User: The target is a DUF1877 family protein from Streptomyces: MRRGPDHREDTRRWPALAPALDRAIQDPDWTLDFVEEVQDESEPALAEARHFSTYKVWDLLRFLLARTEFPVNVTHGEEPFAEEQDWEYGPSRYLRPERVRLAAEALRATSYVQLVRDVDHAELTSAEVYPLGWREPSTLEWGRPWCDDLKQFIEAAARSNDAMFVWLD

The starting design is a 79-residue minibinder: MNFEGMTNEEIVEYLKENPPKSRKERYAVEKELSKKLLFFEIMEVQMRADEELAEENGGDYYYYSPSGLAEQKIFLLPL

Backbone model:
Amino acid sequence: MRRGPDHREDTRRWPALAPALDRAIQDPDWTLDFVEEVQDESEPALAEARHFSTYKVWDLLRFLLARTEFPVNVTHGEEPFAEEQDWEYGPSRYLRPERVRLAAEALRATSYVQLVRDVDHAELTSAEVYPLGWREPSTLEWGRPWCDDLKQFIEAAARSNDAMFVWLD
Amino acid sequence: MNFEGMTNEEIVEYLKENPPKSRKERYAVEKELSKKLLFFEIMEVQMRADEELAEENGGDYYYYSPSGLAEQKIFLLPL
Repeated sequence: MRRGPDHREDTRRWPALAPALDRAIQDPDWTLDFVEEVQDESEPALAEARHFSTYKVWDLLRFLLARTEFPVNVTHGEEPFAEEQDWEYGPSRYLRPERVRLAAEALRATSYVQLVRDVDHAELTSAEVYPLGWREPSTLEWGRPWCDDLKQFIEAAARSNDAMFVWLD
Repeated sequence: MNFEGMTNEEIVEYLKENPPKSRKERYAVEKELSKKLLFFEIMEVQMRADEELAEENGGDYYYYSPSGLAEQKIFLLPL
């Protein structure tokens, strides 16, 4: 039986927390193996998927959500994970189930149309939003299907009381 | 590097011969490409360079490659 140090929050307060979250916090090598295994799975419907990628849309979504004071950092996560590892784009982060539920609620009140309202592609260029090359107004529409799918994914995760592990790779 | 006078094919060949060796180098290349190309075109030439380089190396895929742009990945940790 594996036990983590007592520096973690008391998991008895959160009996619904997945064993995978406890393992992920205590064993980064297991977490990386788990992530690789899940990525190799056939793609199920979004409501049943155990992983999702915003592909390269993450910085656009970060920029758009930041304009609304969105309450949860769904693009980068909140609590750091395995800070001592050499992550390519900084340490991975996670969201506890209650934060995932709050994010789902906030996303329900949000639409991509509202997020891009009054946004000019020149703002993206001057803020150096990744990926670079936002020189035409129509490029903002690229984010719509990714945002819609992320919303669906997070809503399903919230219904299942899942935590989310978020990373840039 | 200045890509202004290059065709997309020439850009693909450049990326194959000069794969980035760091995140900083990759971003600098992307910044120069963005002066000429939209991000979809940048992704296309990077992916093409990856595919052609893999084919030339007998199917071996480079881990750190021209198309290795950061992707956000999200994994559910179930109950």

How does it sit on the target?

Reply: Binder residues 71 to 77 form a strand that pairs with target strands around Phe52 and Phe165. Two binder helices rest against the target's loop from Glu128 to Glu136 and its Trp142. All structures and outcomes here are computed predictions, with nothing measured experimentally. Each variant is compared with the reference, the best design so far.

User: What happens with binder serine 34 to glutamine and phenylalanine 75 to proline?

Reply: A large predicted loss. Binder Ser34 touches the target's Leu132 and Arg135, while binder Phe75 packs against target Val35 and Val38 and pairs its backbone with Phe165. The variant cannot be placed reliably. Proline lacks a backbone NH and plausibly disrupts strand pairing, though neither substitution is tested alone.

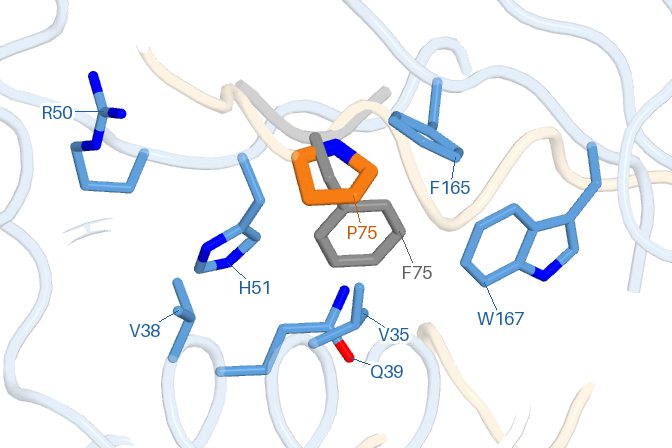
Binder phenylalanine 75 to proline, old side chain gray and new orange, with target residues including Val35, Val38 and Phe165 in blue. Only one of the repeated predictions is pictured each time, with dashes for its possible hydrogen bonds; the text goes by what most predictions agree on, which may be fewer bonds.

User: And tyrosine 27 to asparagine with serine 67 to isoleucine?

Reply: This is a poorer predicted binder. In the reference, binder Tyr27 lies against target Tyr130 and Leu132, and binder Ser67 only grazes target Lys56. Losing the aromatic packing may matter, but the variant's position is too uncertain to tell.

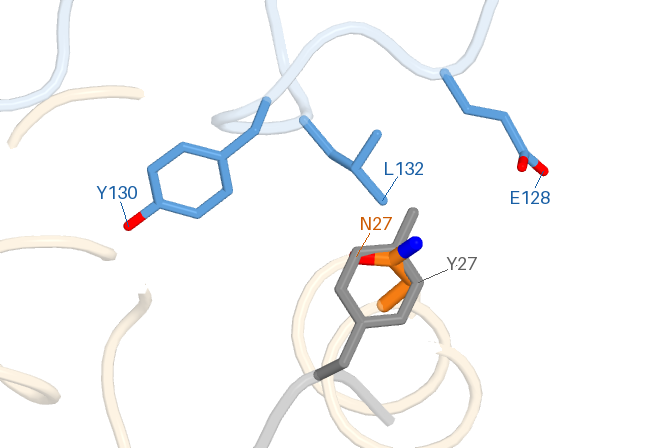
Binder tyrosine 27 to asparagine, beside target Glu128, Tyr130 and Leu132.

User: What about alanine 70 to isoleucine and lysine 73 to glutamine?

Reply: The pair is predicted to weaken binding. Binder Ala70 sits by target Trp58 and Tyr89, and binder Lys73 forms a salt bridge with target Asp169. No dependable arrangement emerges for the variant, so crowding by the branched isoleucine is only a possibility.

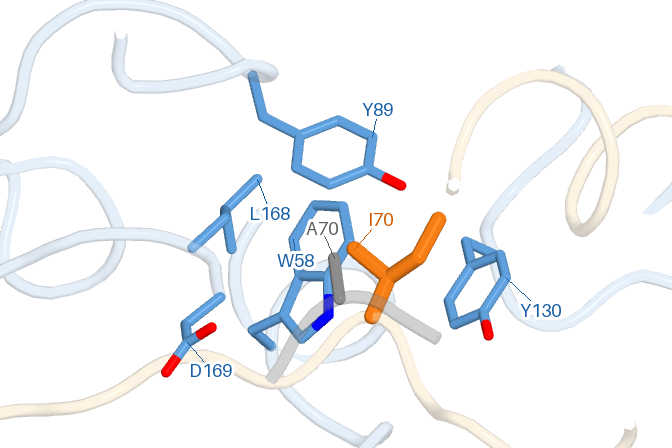
Binder alanine 70 to isoleucine, near target Trp58, Tyr89 and Leu168.

User: Leucine 77 to methionine?

Reply: A predicted gain, and this becomes the reference. The binder residue keeps its backbone bond to target Ala163 and its packing against Phe165, but trades target Ala20 and Leu21 for Ala24. Flexible, unbranched methionine may fit this hydrophobic patch more comfortably.

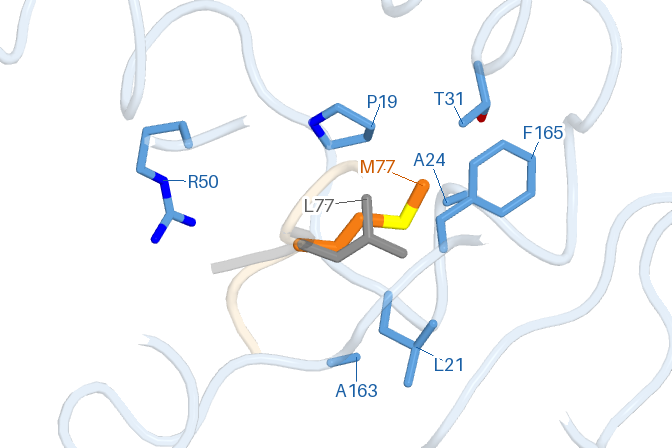
Binder leucine 77 to methionine, among target Leu21, Ala24 and Phe165.

User: How about serine 34 to glutamate with lysine 73 to phenylalanine?

Reply: Binding is predicted to weaken sharply. In the reference, binder Ser34 touches target Leu132, and binder Lys73 meets target Gln39, Trp167 and Asp169. The variant has no trustworthy placement. A charge beside that leucine could be unfavorable, but the substitutions' effects cannot be separated.

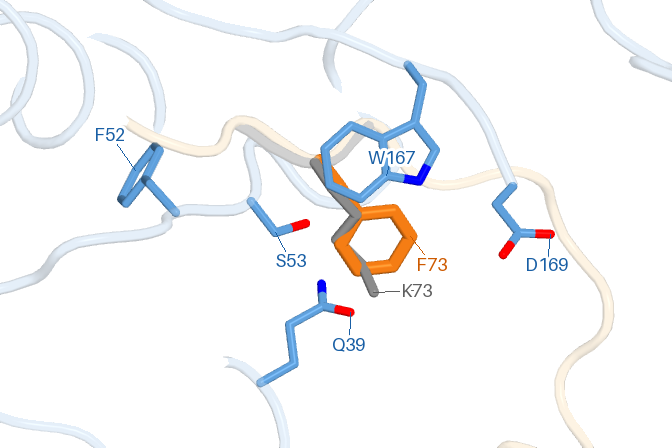
Binder lysine 73 to phenylalanine, beside target Gln39, Trp167 and Asp169.

User: Phenylalanine 39 to valine with alanine 70 to glycine?

Reply: This is a better predicted binder, and both substitutions carry forward. Binder Val39 keeps the ring's contacts, including target Pro131, Trp134 and Trp142, and adds Leu132. Binder Gly70 retains the backbone bond to target Trp58 but leaves Tyr89. Smaller residues may let the binder settle closer, though either could be responsible.

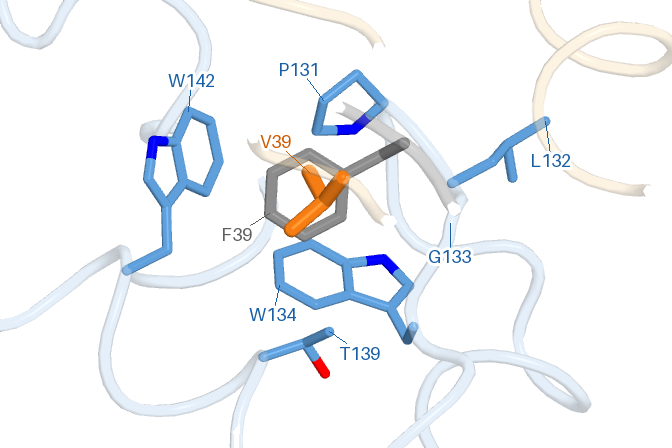
Binder phenylalanine 39 to valine, among target Pro131, Trp134 and Trp142.

User: What does lysine 73 to tyrosine do?

Reply: Predicted binding is about the same, so the reference stays. The salt bridge to target Asp169 disappears, while the ring lies against target Gln39, Ser53, Trp167 and Asp169, and backbone pairing persists. The charge thus seems replaceable, which casts suspicion on the accompanying substitutions in the earlier Lys73 variants.

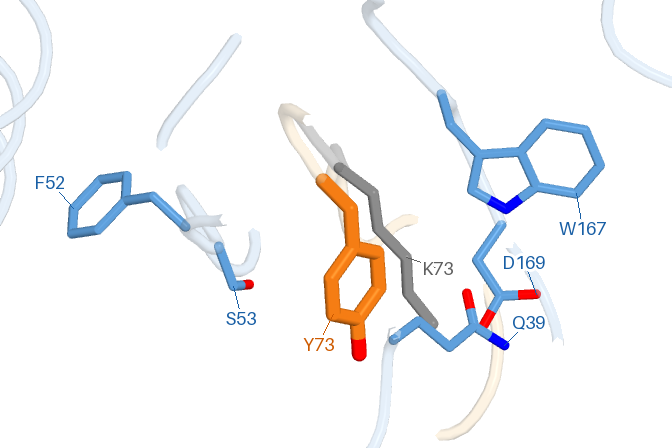
Binder lysine 73 to tyrosine, near target Gln39, Ser53, Trp167 and Asp169.

User: And lysine 35 to leucine?

Reply: A much poorer predicted binder results. Binder Lys35 hydrogen-bonds through its backbone to target Arg135, whereas leucine makes no lasting contact, and binder Tyr27 shifts from target Tyr130 to Tyr89. The helix may be repositioned, but the contacts don't explain so large an effect.

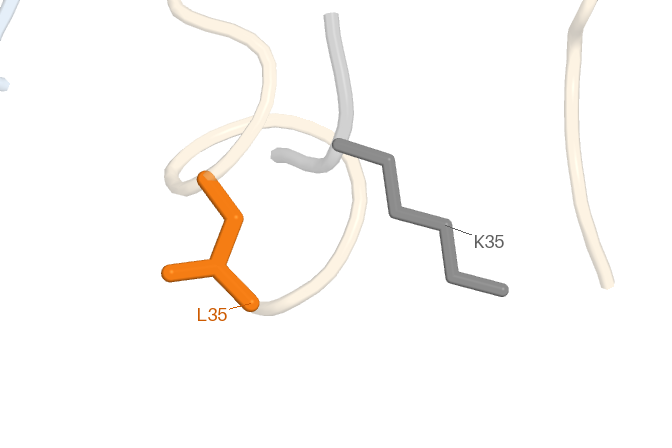
Binder lysine 35 to leucine, with the old binder laid onto the new pose and no target residue close enough to draw.

User: Methionine 47 to aspartate and glutamate 71 to aspartate?

Reply: Together they are predicted to strengthen binding, and both join the reference. Binder Met47 hardly reaches target Tyr55, but Asp47 hydrogen-bonds to it. Binder Asp71 gives up a hydrogen bond to target Ser53 for a salt bridge with Lys56. Short acidic side chains appear to suit this patch, though their separate contributions are unknown.

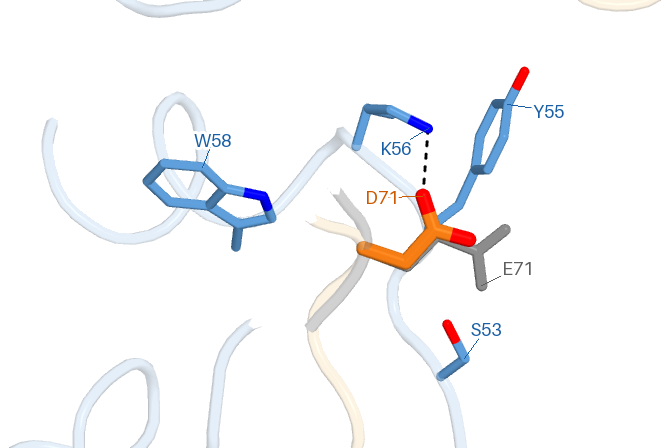
Binder glutamate 71 to aspartate, beside target Ser53, Tyr55 and Lys56.

User: What about arginine 23 to tryptophan with leucine 37 to asparagine?

Reply: The predicted loss is large. Binder Arg23 rests on target Glu88 and Tyr89 and bonds to the Glu88 backbone, while binder Leu37 only brushes the target. The variant's placement is unresolved. Tryptophan may be unable to replace arginine's long polar reach, but asparagine could also contribute.

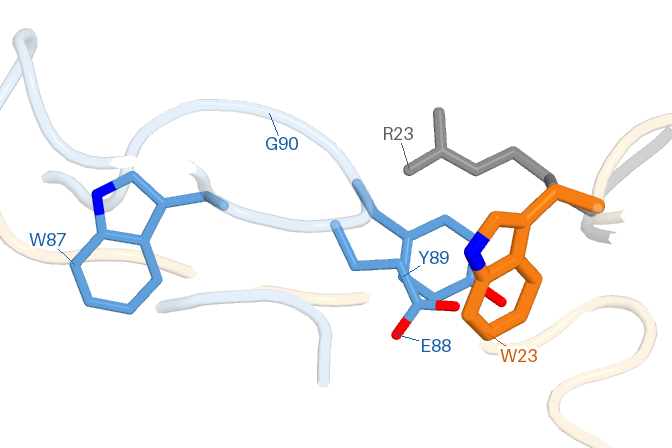
Binder arginine 23 to tryptophan, with the variant laid onto the earlier design's pose, near target Trp87, Glu88 and Tyr89.

User: Valine 39 to proline?

Reply: There is essentially no predicted change, and valine stays. Proline loses the backbone bond to target Gly133 and the contact with Leu132, but keeps the remaining packing. This position begins a binder helix, where proline is often tolerated.

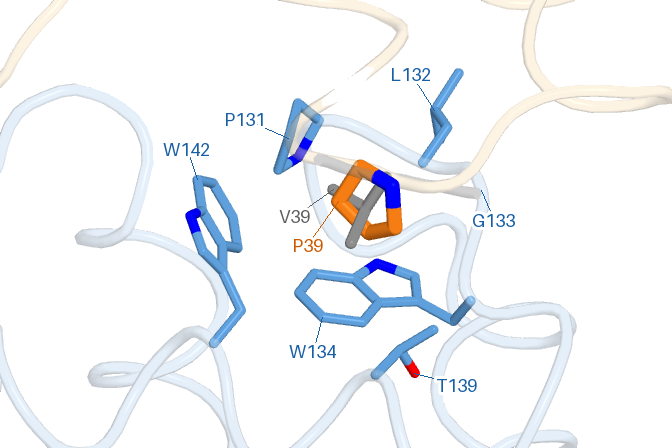
Binder valine 39 to proline, among target Pro131, Gly133 and Trp142.

User: And leucine 79 to proline?

Reply: Predicted binding holds level, leaving the reference as it is. The binder's last residue exchanges target Leu21 and Pro97 for Asn161, suggesting that this end contributes little.

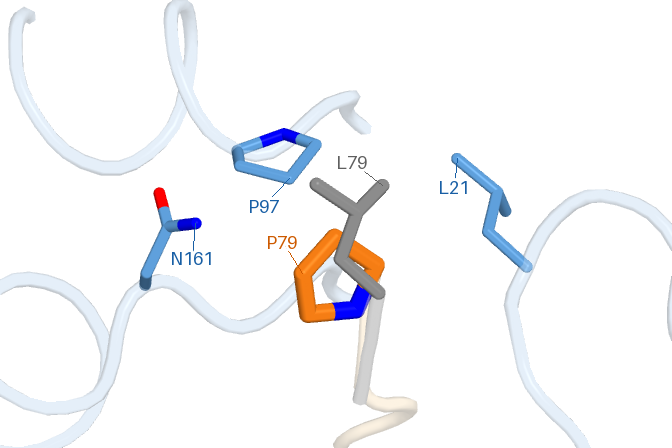
Binder leucine 79 to proline, near target Leu21, Pro97 and Asn161.

User: What about glycine 70 to alanine with methionine 77 to leucine?

Reply: Restoring these starting residues gives a predicted loss. Binder Ala70 adds contacts with target Tyr89 and Leu168, while binder Leu77 loses target Ala20, Ala24 and Phe34 and picks up Pro19. This fits the earlier preference for methionine, although alanine may share responsibility.

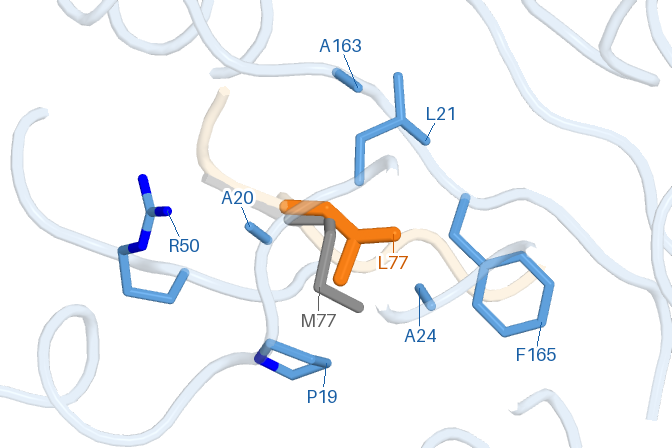
Binder methionine 77 to leucine, among target Pro19, Leu21, Ala24 and Phe165.

User: Glutamate 30 to glutamine?

Reply: It is a comparable predicted binder, so glutamate remains. Binder Glu30 touches and hydrogen-bonds to target Tyr130, whereas glutamine touches target Pro131 and bonds to its backbone. One interaction apparently offsets the other.

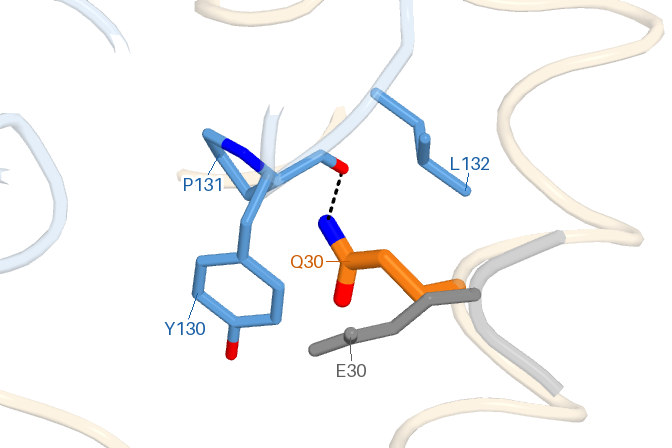
Binder glutamate 30 to glutamine, beside target Tyr130, Pro131 and Leu132.

User: And methionine 43 to alanine?

Reply: This brings a predicted gain and becomes the reference. Binder Ala43 still touches target Tyr55, Lys56 and Trp142 and adds a backbone hydrogen bond to Tyr55, while binder Ile42 takes over the contact with target Pro131. Trimming the side chain may let the helix approach more closely.

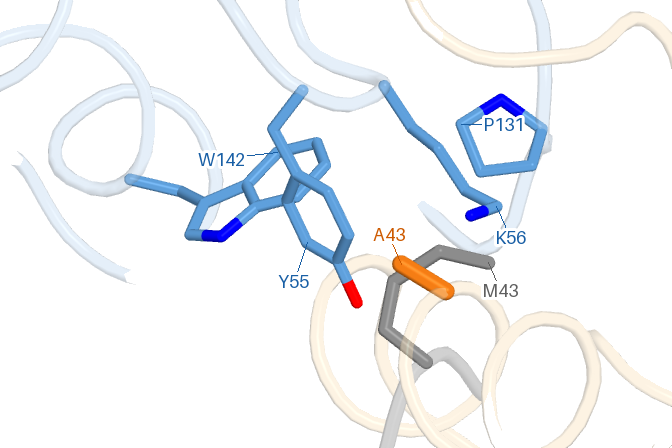
Binder methionine 43 to alanine, among target Tyr55, Lys56, Pro131 and Trp142.

User: Which design comes out best overall?

Reply: The current reference, a far better predicted binder than the start: MNFEGMTNEEIVEYLKENPPKSRKERYAVEKELSKKLLVFEIAEVQDRADEELAEENGGDYYYYSPSGLGDQKIFLMPL

It carries Val39, Ala43, Asp47, Gly70, Asp71 and Met77, and its interface is modelled with confidence.

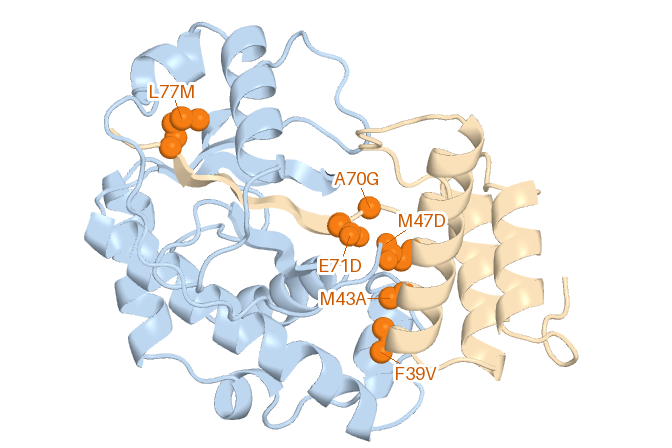
The whole final complex, target pale blue and binder pale orange, with side chains that differ from the start as orange spheres.

User: So what does this target want from a binder?

Reply: The predictions favor an intact strand from binder positions 71 to 77. There Gln72 hydrogen-bonds to target Thr54, while the binder's Ile74, Phe75 and Leu76 supply hydrophobic packing. Methionine is preferred over leucine at 77, against target Ala24 and Phe165, and position 73 accepts lysine or tyrosine.

On the binder's helices, they favor alanine at 43 and accommodate a compact nonpolar residue at 39, both against target Trp142. Aspartates at binder positions 47 and 71 complement target Tyr55 and Lys56. Their support comes only as a pair, as does that for binder Val39 and Gly70.

The predictions argue against leucine at binder position 35. Less certainly, because the evidence comes from paired substitutions, they discourage proline within the strand and bulk at 70, and favor keeping the binder's Arg23, aromatic Tyr27 and small Ser34.